# Mutating a helical minibinder against a glutaredoxin-family protein

The starting design is a 72-residue minibinder that lays its first and third helices against an arsenate reductase related protein of the glutaredoxin family, from Lactobacillaceae. All structures and binding effects here are predicted by computer, and none is measured in a lab.

Target sequence: MIKMYFHAKTTAVTKAMKWLANHDAKFTARDIKKQPLTRDEILYMLSLTEEGTDDLISTRSKAYKALPASVQDMGMNELVDLLQKNPGILKNPIVVDRNKLATGFDLETIREFVPASYRKKELASFFKILNGSKNSLGVSPA

Starting binder: QRPEFRLIFRLLRQLRISLYKAKKNGEDMEKVLEEFLGIGREAFKDDPDLLKEFEYQARAAFKEVEEEEEEQ

The predicted pose of the binder on its target:
């Protein structure tokens, strides 16, 4: 099951939800200001990243820049506590499923969440269009 | 972030990849888990709390992958 986590209803969140729905990708969405991430959820997300916290935290955000410099030396428990209490420093949205993670709305990464059934249906539709085009060209009114 | 955090998360990511591959190929997932637990014991031998966290998260990843239904 695809899980979407967000802390603000931005255009990126709306676009991601709409895009997933338009591609038959079932998902759940959770406002992590109202229902914070658990420790296990945070560590699970980090285990899906290439670069750890750099892939989940918006380091250019005002919320992150307002944090004390000591956060760079914090331990694992302090990191979890920070993210649970300050979801606004996270990229938005975060979308996870199995071994896949996407942040924000980016067509290159969110395409990985398209179901196999949808891809098969899209391919079949493409062949119908191609065959119809060939029939139009092969049947000589033209 | 601290270098050891980057290492633990990279190891957990590699473990998940290897577990999914083993499951898809009908290979021994427990052997994959034991291999990564060994790597973690060496990598985190000087940090007992981080080693304990790695082992907990590795076993949780194993259970999650083992119980997950195939999409197709």
């Amino acid at each position: 099951m695809i899980k979407m986590y967000f802390h603000a209803k931005t255009t990126a969140v709306t676009k991601a939800m709409k895009w997933l729905a338009n591609h038959d990708a079932k998902f759940t969405a959770r406002d992590i200001k109202k229902q914070p991430l658990t420790r296990d959820e945070i560590l699970y997300m980090l285990s899906l990243t290439e670069e750890g916290t750099d892939d989940l935290i918006s380091t250019r955000s005002k919320a992150y820049k307002a944090l004390p410099a000591s956060v760079q030396d914090m331990g694992m428990n302090e990191l979890v506590d920070l993210l649970q209490k300050n979801p606004g420093i996270l990229k938005n949205p975060i979308v996870v499923d199995r071994n896949k993670l996407a942040t924000g709305f980016d067509l290159e990464t969110i395409r990985e969440f398209v179901p196999a059934s949808y891809r098969k249906k899209e391919l079949a539709s493409f062949f119908k269009i191609l065959n119809g085009s060939k029939n139009s060209l092969g049947v000589s009114p033209a | 972030q601290r270098p050891e955090f980057r290492l633990i998360f990279r190891l957990l990511r590699q473990l998940r990849i290897s577990l999914y591959k083993a499951k898809k190929n009908g290979e021994d997932m427990e052997k994959v888990l034991e291999e990564f637990l060994g790597i973690g014991r060496e990598a985190f031998k000087d940090d007992p709390d981080l080693l304990k966290e790695f082992e907990y998260q590795a076993r949780a990843a194993f259970k999650e992958v083992e119980e997950e239904e195939e999409e197709q």

On binder helix 1, F5, I8 and F9 gather around target M76, with F9 also reaching target L43 and L46. Further along, binder R13 pairs with target E50, R16 hydrogen-bonds to target S47, and Y20 rests on target R98 and N99. From helix 3, binder E53 forms a salt bridge with target R39. At the binder's ends, Q1 meets target E51, G52 and T53, and the acidic tail pairs with target R98.

Each step mutates the best design so far, the incumbent.

## Step 1: Q1T

Q1T, at the binder's N-terminus, reduces predicted binding. Glutamine lies against target G52 and T53 and hydrogen-bonds to T53 and the E51 backbone. With threonine, the complex cannot be modelled reliably, so there are no new contacts to explain the loss. The starting design stays.

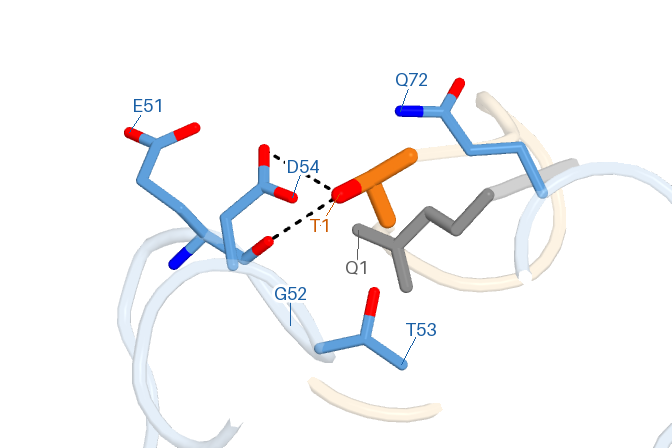
Q1T near target E51, G52 and T53, with the old side chain gray, the new one orange and target residues blue. Only one of the repeated predictions is pictured each time, with dashes for its possible hydrogen bonds; the description keeps to bonds found in a majority of the models.

## Step 2: Q1M

With Q1M, the modelled interaction gets stronger. Methionine gives up glutamine's hydrogen bonds but still covers target G52 and T53, and its backbone now bonds to the backbone of target V71. Elsewhere, binder E53 shifts from target L43 to M76, and binder E64 eases off target Y44.

A long, flexible, nonpolar side chain may seat the terminus better than those polar contacts do. Q1M is carried forward.

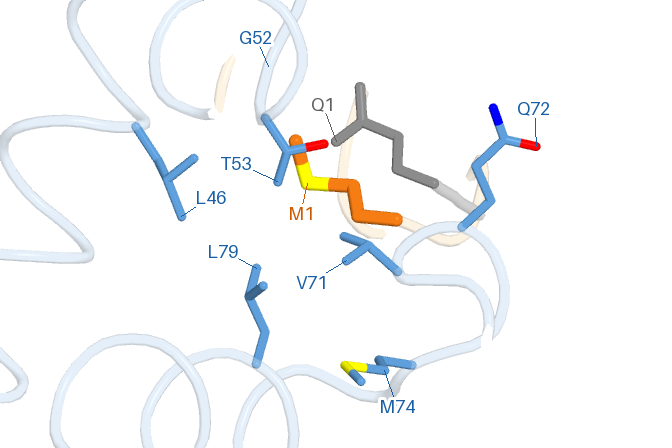
Q1M with target G52, T53, V71 and their neighbours.

## Step 3: R2K and E53A

Together, R2K and E53A are predicted to weaken binding. In the N-terminal loop, arginine's backbone hydrogen bond to target Q72 gives way to lysine leaning on target D73. On helix 3, alanine loses both the salt bridge to target R39 and the contact with target M76.

The missing charge pair is a plausible cause, but this step cannot separate the mutations. Neither is kept.

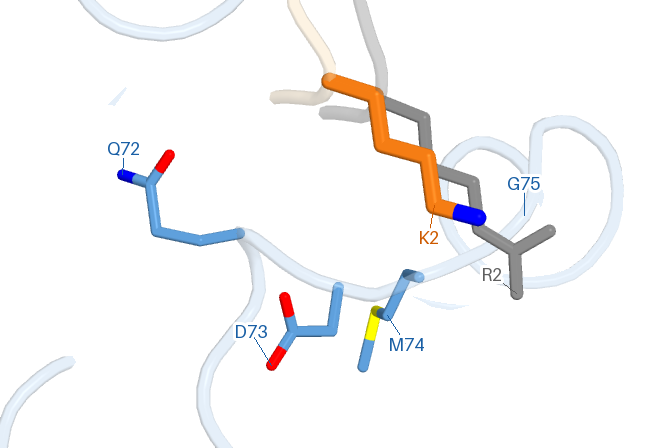
R2K beside target Q72, D73, M74 and G75.

## Step 4: F9L and Y20H

The F9L and Y20H variant is expected to be a much weaker binder. In the incumbent, F9 sits among target L43, L46, S47 and M76, while Y20 covers target R98 and N99. The variant has no dependable placement on the target. Shrinking both helix 1 side chains may remove too much buried surface, though their shares are unknown. The incumbent stands.

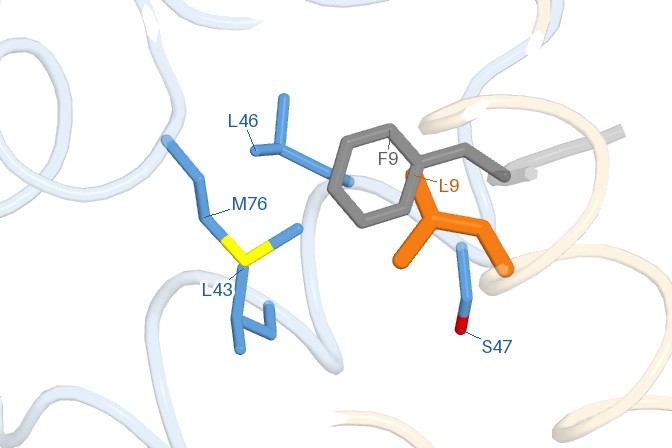
F9L among target L43, L46, S47 and M76.

## Step 5: R16I

Predicted binding is reduced by R16I on helix 1. Arginine lies along target Y44 and hydrogen-bonds to target S47. Isoleucine touches target Y44, L48 and N99, but its side chain cannot make that bond. Binder I8 also loses target M76, and binder R13 no longer rests on target S47. The added nonpolar contact apparently does not cover these losses, so R16 stays.

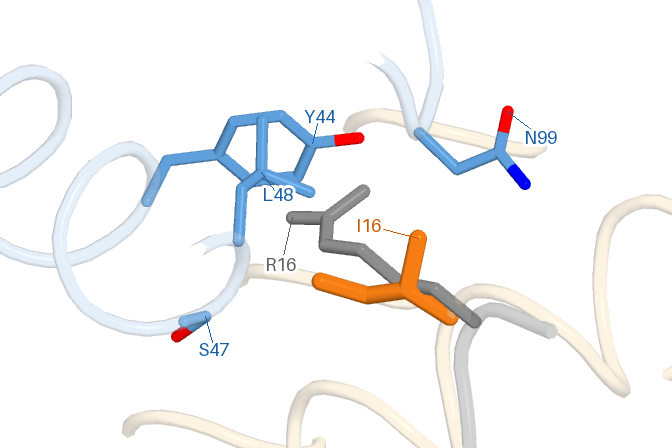
R16I next to target Y44, S47, L48 and N99.

## Step 6: E53W

E53W makes the modelled interaction much weaker. Glutamate pairs with target R39 and touches target M76, whereas the tryptophan variant yields no trustworthy bound structure. A neutral indole cannot replace the salt bridge and may be too bulky for the site. The mutation is dropped.

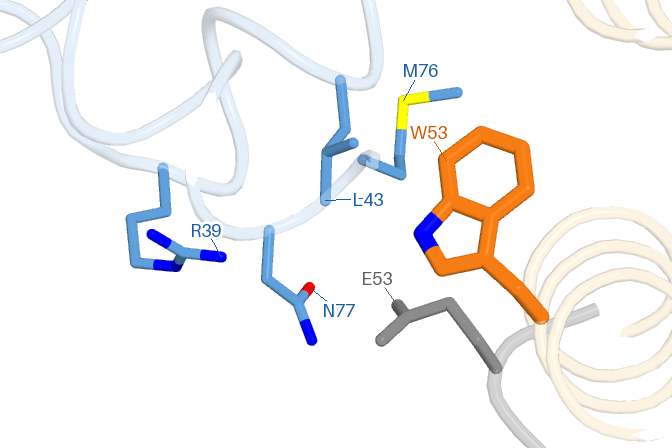
E53W with target R39, L43, M76 and N77.

## Step 7: E64K

E64K, a charge reversal on helix 3, is predicted to strengthen binding. Glutamate only grazes target Y44, while lysine hydrogen-bonds to it. Binder Y56 gains a hydrogen bond to target D40. In the tail, binder E68 loses some contact with target R98 but also escapes the like charge of target D97.

The benefit could come from the new bonds or from carrying less negative charge toward the target's aspartates. E64K joins Q1M in the incumbent.

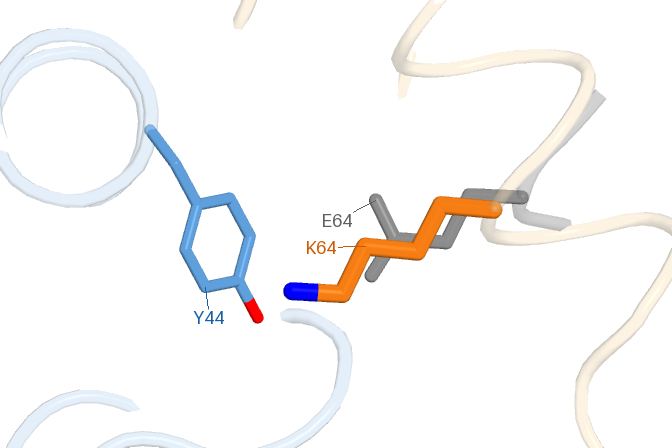
E64K beside target Y44.

## Step 8: F5L and A60L

With F5L and A60L, predicted binding is greatly improved. On helix 1, leucine keeps phenylalanine's contacts with target G75 and M76. On helix 3, L60 reaches target D40, where alanine has no lasting contact. The binder's N-terminus also gains contacts: the M1 backbone bonds to target Q72, and R2 settles against target D73 and M74.

A smaller residue 5 may let the terminus sit closer, and a larger residue 60 may fill a gap. Neither is tested alone, so the credit goes to the pair, and both are carried forward.

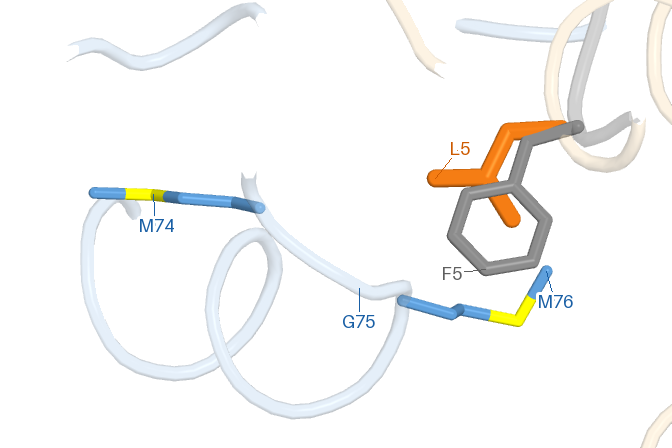
F5L against target M74, G75 and M76.

## Step 9: R16V

R16V gives a weaker modelled interaction. Arginine now spans target Y44 and N99 and bonds to target S47, while valine keeps only N99. Binder K64 gains packing against target Y44, evidently without making up the difference. As with isoleucine, a branched nonpolar residue seems a poor substitute for arginine's reach and hydrogen bonding. R16 is retained.

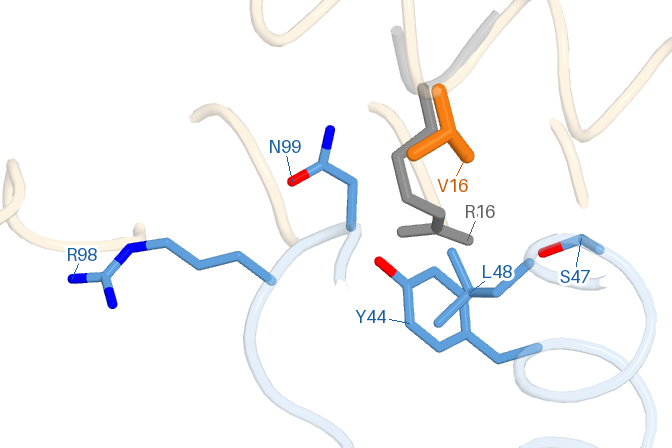
R16V with target Y44, S47, L48, R98 and N99.

## Step 10: K52E and Q72E

Predicted binding is essentially unchanged by the binder mutations K52E and Q72E. Position 52, on helix 3, has no persistent target contact with either charge. At the C-terminus, a backbone hydrogen bond to target A116 becomes a glancing contact with target A116 and K120. Both positions look peripheral, although offsetting effects are possible. The incumbent is kept.

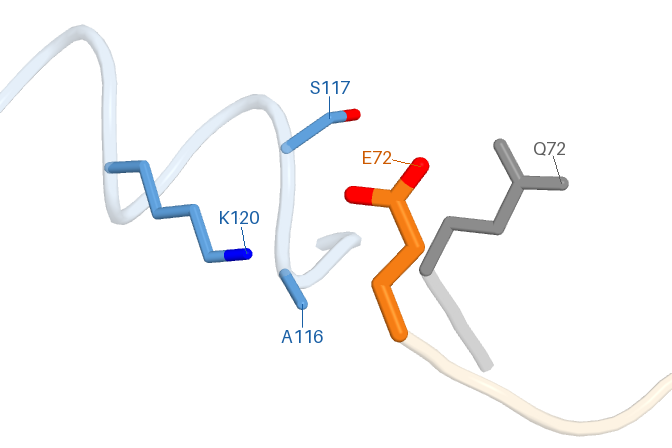
Binder Q72E near target A116, S117 and K120.

## Step 11: E53W and E68Y

Combining E53W with E68Y sharply reduces predicted binding. In the incumbent, these glutamates form salt bridges with target R39 and R98, respectively, and E53 also touches target L43 and M76. Neither aromatic replacement carries a charge, and the variant's binding geometry is uncertain. E53W alone is already very costly in step 6, so little can be concluded about E68Y. Both are discarded.

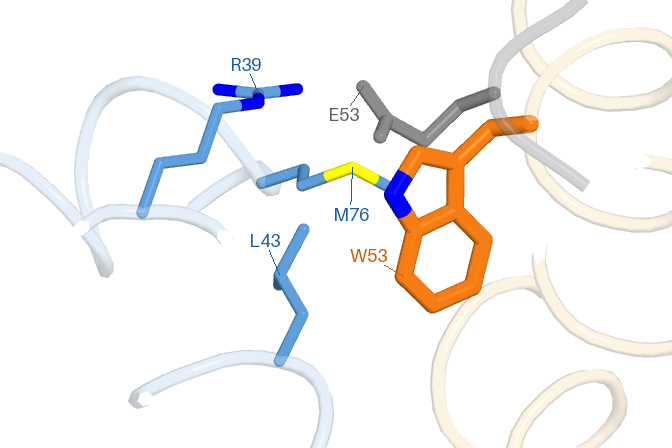
E53W facing target R39, L43 and M76.

## Step 12: Q57Y

Q57Y, on helix 3, is expected to give a far weaker binder. Tyrosine hydrogen-bonds to target D40 and touches target L43 just as glutamine does, so its own contacts do not explain the result.

The losses lie elsewhere: binder Y56 loses its bond to target D40, binder E53 leaves target L43, and binder R2 leaves target G75. The larger ring may be nudging the binder out of position. Q57 stays.

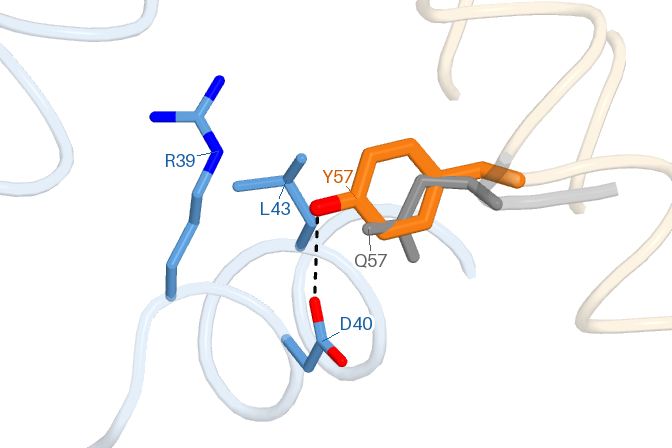
Q57Y alongside target R39, D40 and L43.

## Step 13: F9Y

The modelled interaction gets much weaker with F9Y. Of phenylalanine's contacts with target L43, L46, S47 and M76, tyrosine keeps only L46. Binder R2 and R16 lose contacts as well. The added hydroxyl needs room and is costly to bury without a partner, which probably keeps the ring from seating in this largely hydrophobic patch. The incumbent keeps F9.

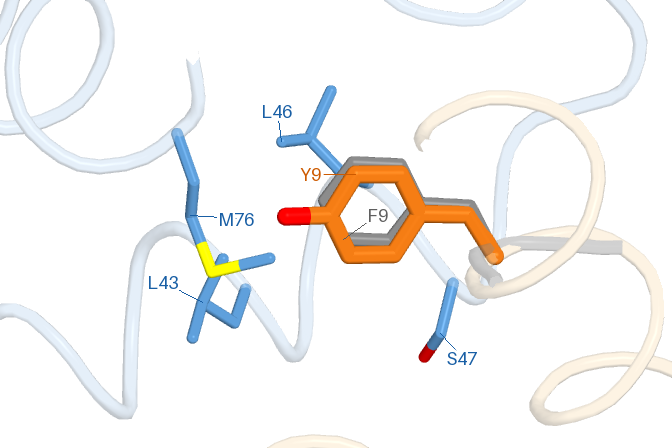
F9Y with target L43, L46, S47 and M76.

## Step 14: Y20R and L60K

Y20R with L60K is predicted to weaken binding. R20 still touches target R98 and hydrogen-bonds to target N99, but it brings a positive charge close to R98, where tyrosine is neutral. K60 keeps leucine's contact with target D40 and adds a salt bridge. Binder M1, R13 and R16 each lose some packing.

Repulsion at position 20 may outweigh the new polar bonds, though either mutation could be responsible. Neither is adopted.

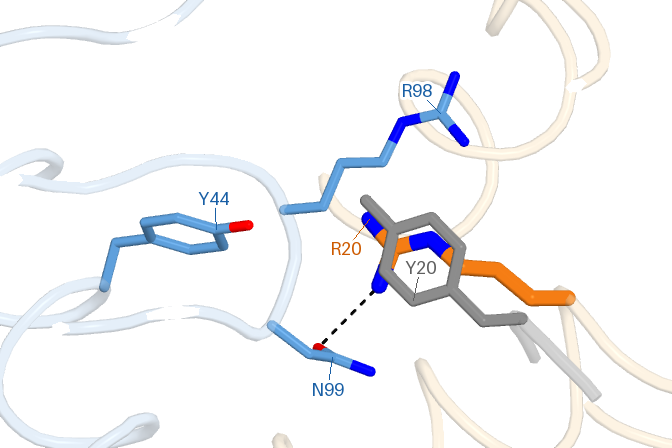
Y20R near target Y44, R98 and N99.

## Step 15: E53S

E53S greatly reduces predicted binding. Serine still touches target M76 but loses target L43 and the salt bridge to target R39. Binder R6 gains contact with target E51, while binder R2, R13 and R16 lose packing.

Since a small residue fares badly here just as tryptophan does, bulk cannot be the whole explanation. Every replacement tried at position 53 removes the charge that pairs with R39, making that the likeliest common cause. E53 remains.

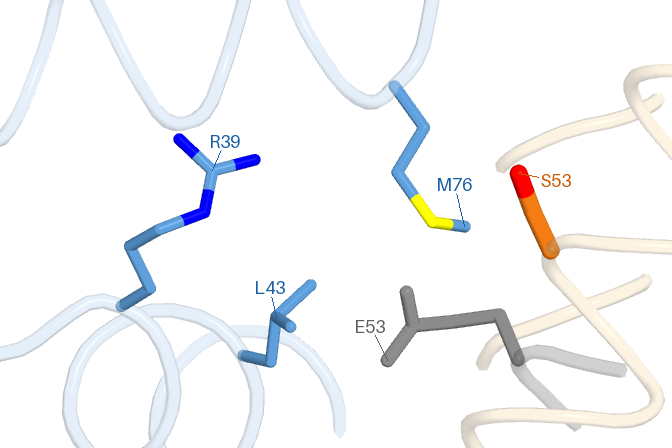
E53S beside target R39, L43 and M76.

## Step 16: M1E and R16T

The variant with M1E and R16T is expected to bind much more weakly. Glutamate hydrogen-bonds to target T53, but methionine's packing against target G52 and T53 is gone, as is the backbone bond to target Q72. Threonine only brushes target Y44 and N99 and lacks arginine's bond to target S47. Both losses fit earlier steps, but their effects cannot be separated here. The incumbent holds.

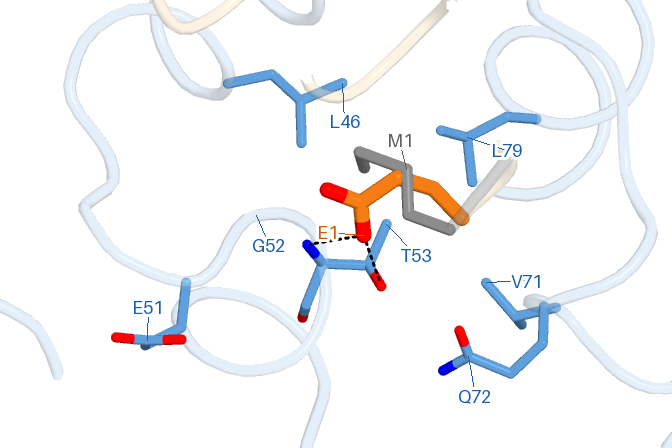
M1E with target E51, G52, T53, Q72 and nearby residues.

## The final design: Q1M, F5L, A60L and E64K

The best design is the one from step 8. Its predicted binding is far stronger than the starting design's, and its interface is modelled with confidence.

Final binder: MRPELRLIFRLLRQLRISLYKAKKNGEDMEKVLEEFLGIGREAFKDDPDLLKEFEYQARLAFKKVEEEEEEQ

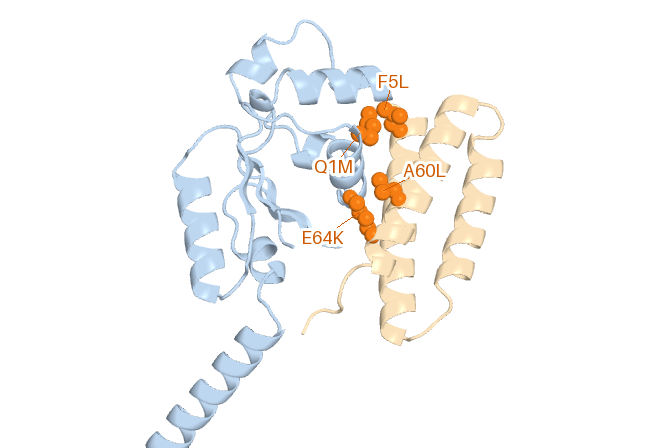
The whole final complex, with the target pale blue, the binder pale orange and side chains that differ from the start as orange spheres.

## What this target wants from a binder

The predictions favor a hydrophobic centre against target L43, L46 and M76, with phenylalanine at binder position 9 supported by L5 and I8. Leucines at binder positions 5 and 60 are favored as a pair, and methionine does best among the residues tried at position 1.

Around that centre, they favor specific polar partners: binder E53 for target R39, a long hydrogen-bond donor such as binder R16 for target S47, and binder Y56 and Q57 for target D40. Lysine is preferred to glutamate at binder position 64, although its bond to target Y44 does not persist in the final model. Binder Y20 and E68 flank target R98, but neither is tested alone.

On the binder, the predictions argue against a hydroxyl on the ring at 9, shorter branched residues at 16, loss of the acid at 53, a bulky ring at 57 and, less certainly, a positive charge at 20.